# Antibody mutations against an HTH arsR-type domain-containing protein

The target was an HTH arsR-type domain-containing protein from Alphaproteobacteria.

Target sequence: MTVEIERAAQAFSAMGSEPRLQVLLCLVRAGDAGLLVGDIQSRTGIPASTLNHHLKFMAAAGLIDQEKQGRTIVNRANFDFLSHVGSFIVDQCCADACLTEPSLAAASKEKSNV

Starting antibody Fv, numbered sequentially along each chain: VH: EVQLVESGGGLIQPGGSLRLSCAASGFTVSDYDMSWVRQAPGKGLEWVSVIYFLGNTNYADSVKGRFTISRDNSKNTLYLQMSSLRAEDTAVYYCAREELLADDYWGQGTMVTVSS VL: DIQMTQSPFTLSASVGDRVTITCRASQSILRFLNWYQQKPGKAPKLLIYAANRLHSGVPSRFSGSESGTDFTLTISSLQPEDFATYYCQQVYDTLYTFGQGTKVEIK

Folding the sequences together gives this model.
């Protein structure tokens, strides 16, 4: 999936605070199992009301998924979206700058023969 | 190669104190959640404590207030400070590295015996 | 305070048998469950995480499944090296608990 600049900007904005990045990293480290809010709170020390707000904000940005299972909500990192957001910057690497760096320009020309 | 080596076990009287060490190699301790798990002789496994990679800690109810988990990143070492020891704390103590909510690497353990 | 009850405590089986070990949680824990193997005098070894995910390097004869609060570790064809004690562990809440263990003895 290709990520548009507006979508990428929204994702980086949503993870661009220390508390939200800490929450995201805890969820990434938990893998497909995800975490409940109480476990995220134990790991981060963020108060429950603030944490719930962060989770909703990050879910709206697509960084995490929230799944209701009975009376509990399982929070999971959206690994596919995170991978594409990260590669958005990497895929822009050397588009212009590689024309001024011989070794990077050589690697970029192999990719950019489109 | 990941290695965890526990030390500091021994024989101690009830009410005494002991500090266990877990020297880590092949990875950086502060990059992982790190745990202590114990096993009384002839018994099953019991989770004791964790220090999360962000630095927060948690404890089993049976040791809360008596044990303190910590780490020294300059020595790449995990610690368990035990105080007010009781006979029921007699066990082999393992340190373990956590990944994906599971302990994927374990040390070989150090024996703590609490006895008059 | 989640209790994990394993059964049986001890199991004897022949090489080639299909072996099942059961772990019951005192409440719903979704799929927040691990399985460990421990041989005498050795530290535990992770087999299964997230109820049914095989840890790297673990033989494919091991598998995990769940139904409600019942979790099962299955060894499809028991091998001589599978003589060990097996533990489940819940990681659903912040106070992790193990089952009491199941010892598998080879006839």
């Amino acid at each position: 999936m290709t990520v548009e600049i507006e979508r990428a900007a929204q994702a980086f904005s949503a993870m661009g605070s220390e508390p939200r990045l800490q929450v995201l990293l805890c969820l990434v480290r938990a893998g497909d199992a995800g975490l409940l809010v109480g476990d995220i709170q134990s790991r981060t020390g963020i108060p429950a009301s603030t944490l719930n707000h962060h989770l909703k904000f990050m879910a709206a940005a697509g960084l995490i998924d929230q799944e209701k299972q009975g009376r509990t909500i399982v929070n999971r990192a959206n690994f596919d979206f995170l991978s594409h957001v990260g590669s958005f910057i990497v895929d822009q690497c050397c588009a212009d700058a590689c024309l001024t760096e011989p070794s990077l320009a050589a690697a970029s020309k192999e990719k950019s023969n489109v | 190669e990941v290695q965890l080596v526990e030390s500091g076990g021994g024989l101690i009287q009830p009410g005494g104190s002991l500090r266990l060490s877990c020297a880590a190699s092949g990875f950086t301790v502060s990059d992982y959640d790190m745990s202590w798990v114990r096993q009384a002789p002839g018994k099953g496994l019991e989770w004791v404590s964790v220090i999360y990679f962000l630095g927060n800690t948690n404890y089993a109810d049976s040791v809360k207030g008596r044990f303190t988990i910590s780490r020294d990143n300059s020595k790449n070492t995990l610690y368990l400070q035990m105080s007010s020891l009781r006979a029921e704390d007699t066990a082999v103590y393992y340190c373990a590295r956590e990944e994906l909510l599971a302990d994927d690497y374990w040390g070989q353990g150090t024996m703590v015996t609490v006895s008059s | 305070d989640i209790q994990m009850t394993q059964s049986p405590f001890t199991l004897s089986a022949s090489v080639g048998d299909r072996v099942t070990i059961t772990c019951r949680a005192s409440q719903s824990i979704l799929r927040f469950l691990n399985w460990y193997q421990q041989k005498p005098g050795k530290a535990p070894k992770l087999l299964i995480y997230a109820a049914n995910r095989l840890h790297s390097g673990v033989p494919s004869r091991f598998s995990g499944s769940e139904s409600g609060t019942d979790f099962t570790l299955t060894i499809s064809s028991l091998q001589p090296e599978d003589f060990a004690t097996y533990y489940c562990q819940q990681v659903y809440d912040t106070l992790y608990t193990f089952g009491q263990g199941t010892k598998v003895e080879i006839k």

All structures and binding outcomes here were computed, and none was measured in an assay.

## CDR-H1, CDR-H2 and the light-chain loops

Heavy-chain D31I, in CDR-H1, made for a better predicted binder than the starting design. Asp31 had formed a backbone hydrogen bond to the target's Arg29, and Ile31 kept it. Such a bond can survive a change of side chain, but the unchanged contact did not explain the gain. This variant became the best design so far.

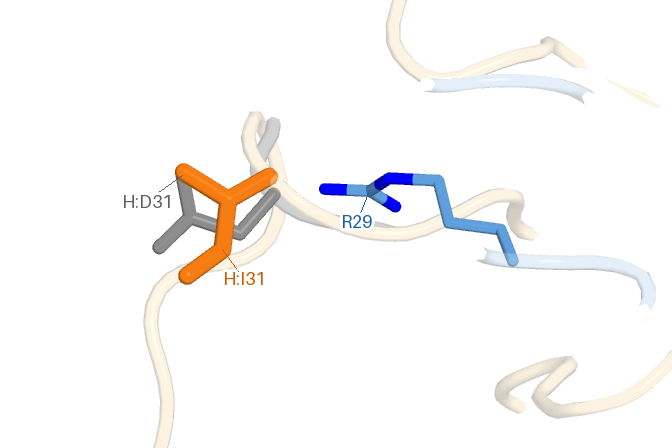
Heavy-chain D31I beside the target's Arg29, with the old side chain gray, the new one orange and target residues blue. Each close-up shows one of several predicted models, with close polar atoms joined by dashes; the text goes by what most predictions agree on, which may be fewer bonds.

With heavy-chain Y52L, in CDR-H2, the predicted verdict was severe impairment relative to the best design so far. Tyr52 had rested against the target's Ser42 and Arg43, whereas the leucine variant could not be placed reliably on the target. A flat aromatic ring can lie along an arginine side chain, which branched leucine probably did less well. Tyr52 stayed.

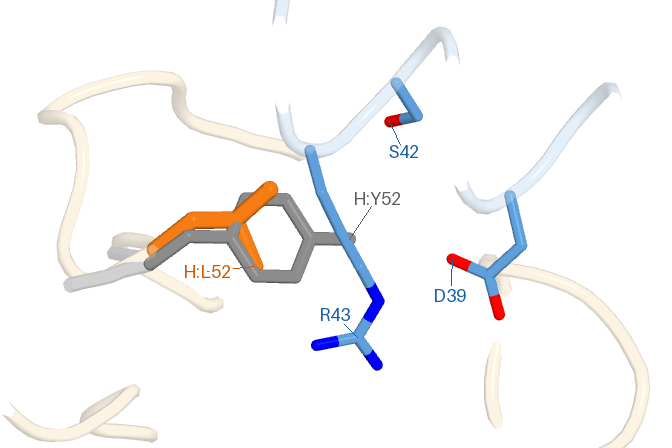
Heavy-chain Y52L, overlaid on the earlier design's pose, with the target's Asp39, Ser42 and Arg43.

Under light-chain Y92F, in CDR-L3, predicted affinity hardly moved, and the mutation was not kept. Tyr92 had packed against the target's Leu36 and hydrogen-bonded to Thr72. Phenylalanine retained the packing but lacked the hydroxyl, suggesting that this hydrogen bond contributed little.

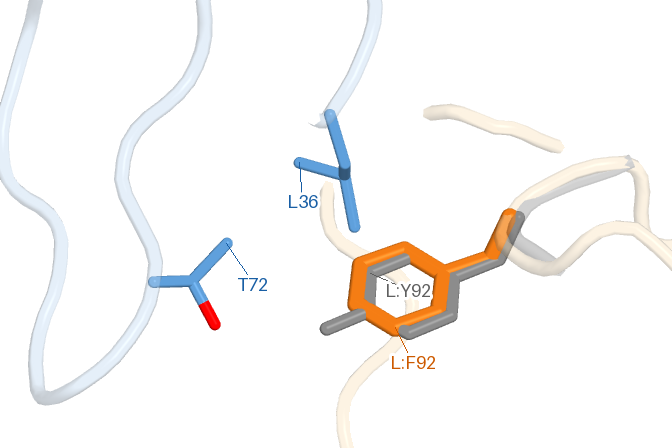
Light-chain Y92F with the target's Leu36 and Thr72.

Heavy-chain Y32M, in CDR-H1, left an essentially unchanged binder in the model and was set aside. Both tyrosine and methionine only grazed the target's Arg29, so there was probably little to lose.

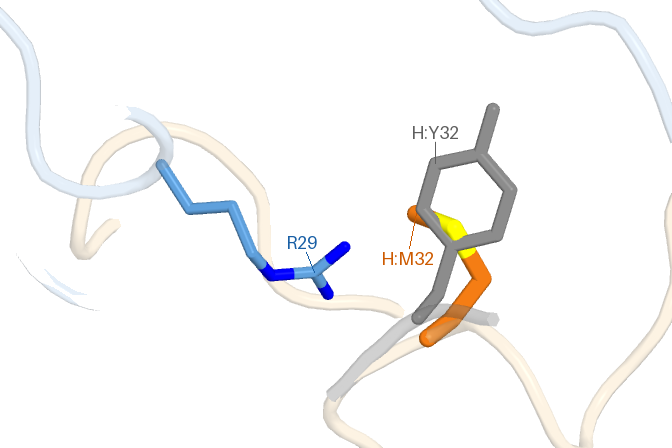
Heavy-chain Y32M with the target's Arg29.

For light-chain R31K, in CDR-L1, the computed verdict was no real change. Arg31 had sat near the target's Arg76, a pairing of like charges, while Lys31 made no lasting contact. Any repulsion relieved was apparently minor, and Arg31 remained.

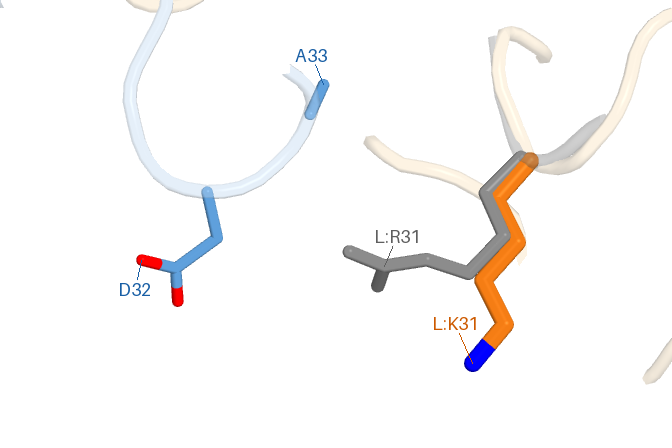
Light-chain R31K with the target's Asp32 and Ala33.

## CDR-H2 and CDR-H3 at the target's helices

Under heavy-chain L101F, in CDR-H3, predicted affinity fell steeply. Leu101 had nestled against the target's Ala30 and Leu35, and with phenylalanine no dependable binding pose emerged. Both side chains are hydrophobic, so the likely problem was fitting a larger, rigid ring into a space suited to leucine. Leu101 was retained.

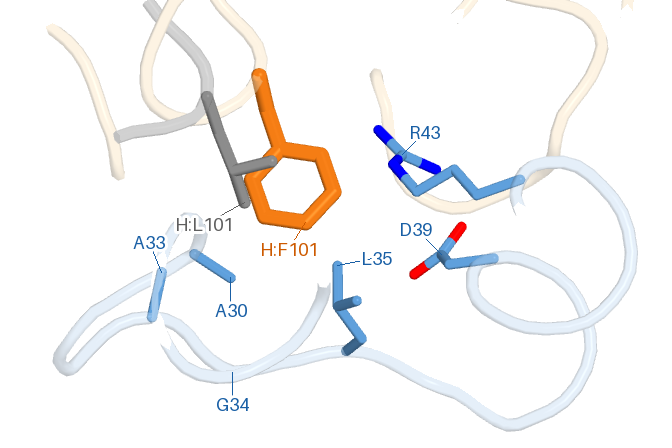
Heavy-chain L101F with target residues including Ala30, Leu35 and Arg43.

Heavy-chain Y52S and F53W, with light-chain Y92G, made for a much worse predicted binder and were dropped. Tyr52 had covered the target's Ser42 and Arg43, Phe53 its Leu25, Cys26 and Arg29, and Tyr92 its Leu36, with a hydrogen bond to Thr72. The variant's placement was uncertain. Removing two rings and enlarging another plausibly disrupted the packing, though no single mutation could be blamed.

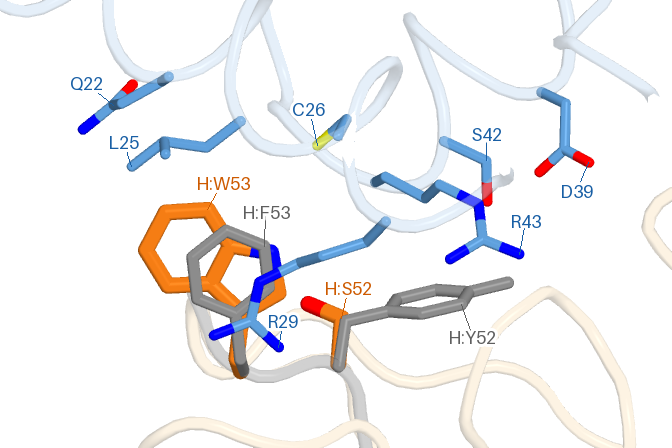
Heavy-chain Y52S and F53W, overlaid on the earlier design's pose, with target residues including Leu25, Cys26, Arg29, Ser42 and Arg43.

With heavy-chain Y52R, the predicted verdict was impairment. Arg52 still packed against the target's Arg43, but brought a like charge close to it and gave up tyrosine's contact with Ser42. Heavy-chain Asn58 gained a hydrogen bond to Ser42, while heavy-chain Asn56 lost its bond to the Arg43 backbone. An uncharged ring again seemed the better partner, and Tyr52 stayed.

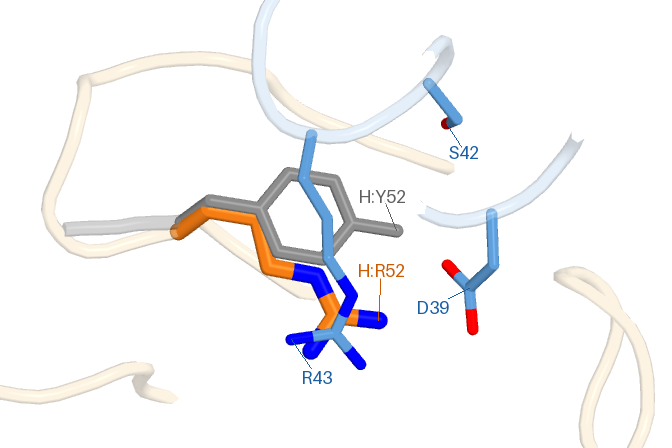
Heavy-chain Y52R with the target's Asp39, Ser42 and Arg43.

Under heavy-chain L54G and L100F, with light-chain Y92Q, modelled affinity dropped sharply. Leu54 in CDR-H2 had lain against the target's Gln22 and Thr44, Leu100 in CDR-H3 had brushed Arg29, Ala30 and Gly31, and Tyr92 had engaged Leu36 and Thr72. The model found no convincing pose. Lost packing or added bulk could each have contributed, and all three mutations were discarded.

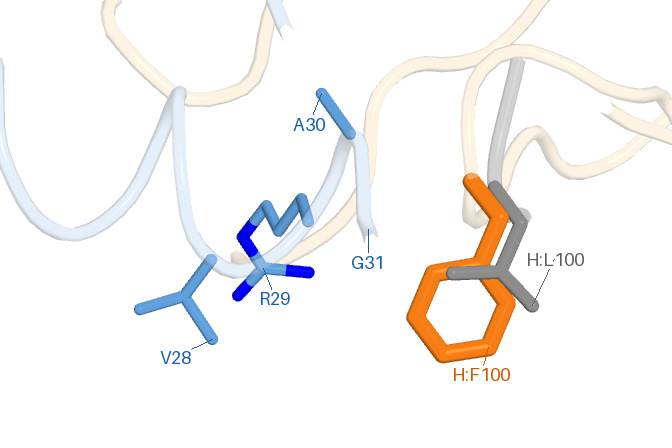
Heavy-chain L100F with the target's Val28, Arg29, Ala30 and Gly31.

Heavy-chain E98M, in CDR-H3, made for a far weaker predicted binder. Glu98 had formed a salt bridge with the target's Arg43, whereas neutral methionine found no stable contact. Heavy-chain Asn56 also shifted its hydrogen bond from the backbone of Arg43 to that of Ser42. The negative charge apparently helped anchor this region, so Glu98 was kept.

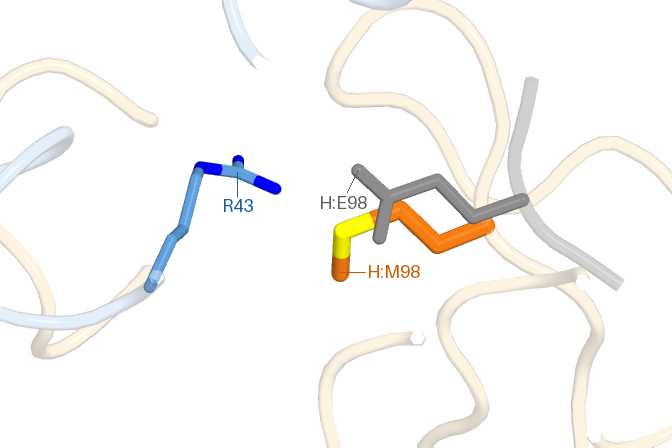
Heavy-chain E98M with the target's Arg43.

For heavy-chain L54R, the computed verdict was a large impairment. Leucine had packed against the target's Gln22 and Thr44, but the arginine variant had no trustworthy pose. Although those target residues are polar, their carbon atoms probably suited a compact hydrophobic neighbor better than a long, charged one. Leu54 remained.

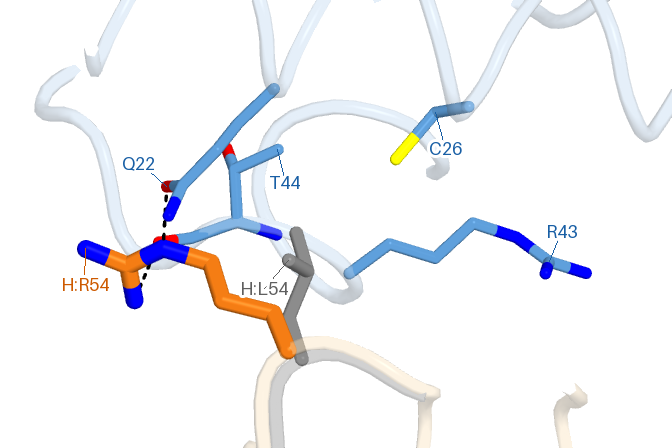
Heavy-chain L54R with the target's Gln22, Cys26, Arg43 and Thr44.

## Around the target's Ala33–Leu36 loop and its arginines

Under heavy-chain L100A and D103F, with light-chain F32Y, predicted affinity moved upward. In CDR-L1, Tyr32 preserved phenylalanine's packing on the target's Ala33 and Gly34 and added hydrogen bonding to their backbone, as its hydroxyl allowed. In CDR-H3, Ala100 formed a backbone-to-backbone hydrogen bond with the target's Arg29, which Leu100 had only skimmed in the preceding best design. Neither Asp103 nor Phe103 touched the target consistently. The credit could not be divided, and all three mutations entered the best design so far.

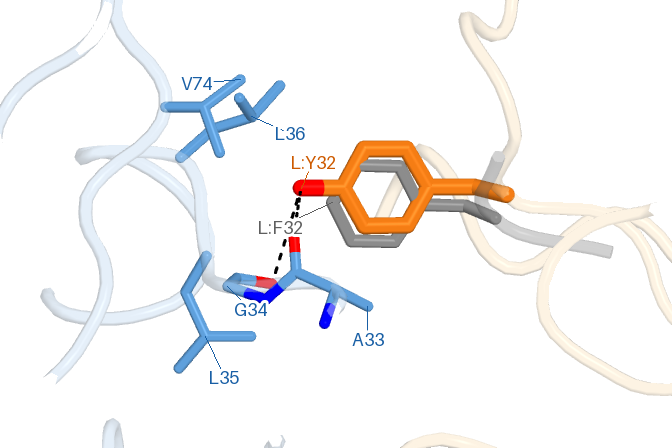
Light-chain F32Y with target residues including Ala33, Gly34 and Leu35.

Heavy-chain Y52W and E98S, with light-chain Y92F, made for a much poorer predicted binder and were not adopted. Trp52 kept the packing on the target's Ser42 and Arg43 and added a hydrogen bond to the Ser42 backbone. Phe92 held Leu36 but lost Thr72, and Ser98 lost the salt bridge to Arg43. Heavy-chain Asp33 switched its salt bridge from Arg43 to Arg29, heavy-chain Asn56 released the Arg43 backbone, and light-chain Thr94 left the target's Asp39. The loss of partners around Arg43 echoed E98M, although tryptophan's own effect remained unknown.

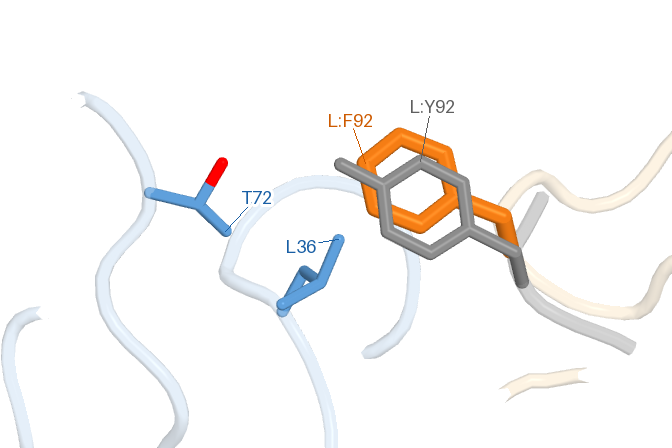
Light-chain Y92F with the target's Leu36 and Thr72.

With heavy-chain V29F, in CDR-H1, the predicted verdict was improvement. Neither valine nor phenylalanine made steady contact with the target. Elsewhere, heavy-chain Glu99 gained a salt bridge with the target's Arg29, and light-chain Tyr92 lost its hydrogen bond to Thr72. The larger side chain may have acted indirectly, by repacking the heavy-chain loops. This variant became the best design so far.

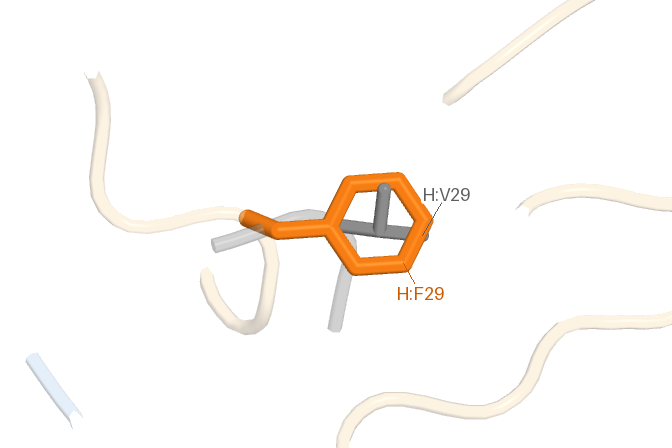
Heavy-chain V29F, with no target residue close enough to be drawn.

Under light-chain Y32N, expected affinity fell a long way. Tyrosine had both packed against and hydrogen-bonded to the target's Ala33 and Gly34, whereas asparagine scarcely reached Ala33. New contacts from heavy-chain Asn56 to the Ser42 backbone and heavy-chain Leu101 to Ala33 did not compensate. Polarity without the ring's reach and surface seemed insufficient, and Tyr32 stayed.

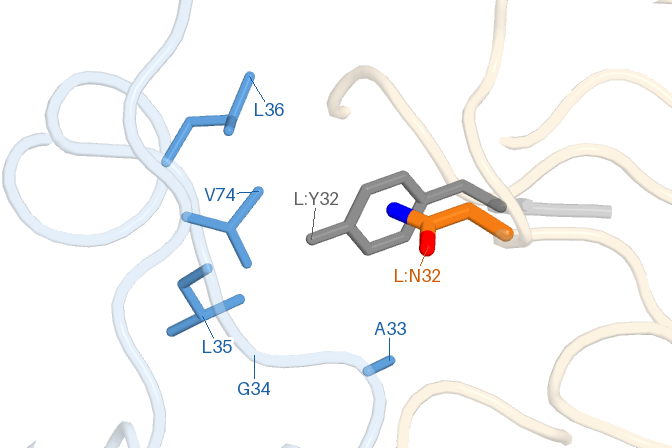
Light-chain Y32N with target residues including Ala33, Gly34 and Leu35.

Heavy-chain E99Q, with light-chain Y32K and Y92N, made for a worse predicted binder. Lys32 packed on the target's Ala33, hydrogen-bonded to the Gly34 backbone and gained a salt bridge with Asp39, while heavy-chain Asn56 gained a bond to the Ser42 backbone. However, Gln99 lost the salt bridge to Arg29, and Asn92 gave up Leu36 for a faint contact with Asp39. Heavy-chain Asp33 also lost Arg43, and light-chain Thr94 lost Asp39. The losses apparently outweighed the gains, and none of these mutations was kept.

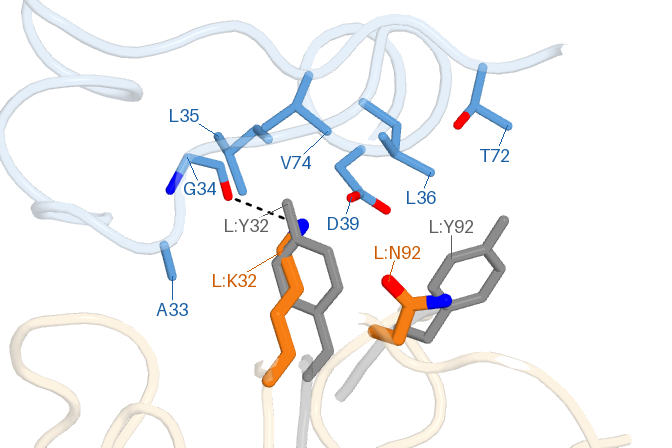
Light-chain Y32K and Y92N with target residues including Ala33, Gly34, Leu36 and Asp39.

## The interface as a whole

The best design overall carried heavy-chain V29F, D31I, L100A and D103F, with light-chain F32Y. It was predicted to bind far better than the starting design, with a confidently modelled interface.

Final sequence: VH: EVQLVESGGGLIQPGGSLRLSCAASGFTFSIYDMSWVRQAPGKGLEWVSVIYFLGNTNYADSVKGRFTISRDNSKNTLYLQMSSLRAEDTAVYYCAREEALAFDYWGQGTMVTVSS VL: DIQMTQSPFTLSASVGDRVTITCRASQSILRYLNWYQQKPGKAPKLLIYAANRLHSGVPSRFSGSESGTDFTLTISSLQPEDFATYYCQQVYDTLYTFGQGTKVEIK

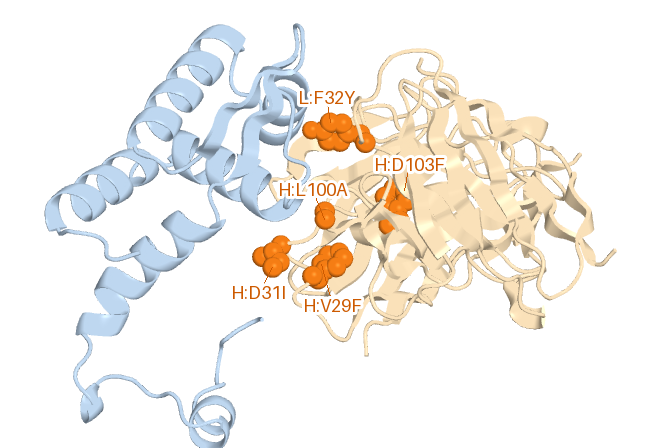
The final complex, with the target pale blue, the binder pale orange and side chains that differ from the start as orange spheres.

The predictions favored acidic partners for the target's arginines: heavy-chain Asp33 at Arg43 and Glu99 at Arg29. Heavy-chain Glu98 was also worth preserving, although its salt bridge was not evident in the final model. Arg29 additionally accepted backbone contacts from heavy-chain Ile31 and Ala100.

For packing, the models favored heavy-chain Tyr52 against Arg43 and leucines at heavy-chain positions 54 and 101, against Gln22/Thr44 and Ala30/Leu35 respectively. Heavy-chain Phe53 covered Leu25, Cys26 and Arg29, but was never changed alone. In the light chain, they favored tyrosine at position 32 for the Ala33–Gly34 backbone, and either tyrosine or phenylalanine at position 92 for Leu36.

They disfavored leucine at heavy-chain position 52, arginine at 52 or 54, a neutral side chain at 98, a bulky ring at 101, and a short polar replacement for light-chain Tyr32.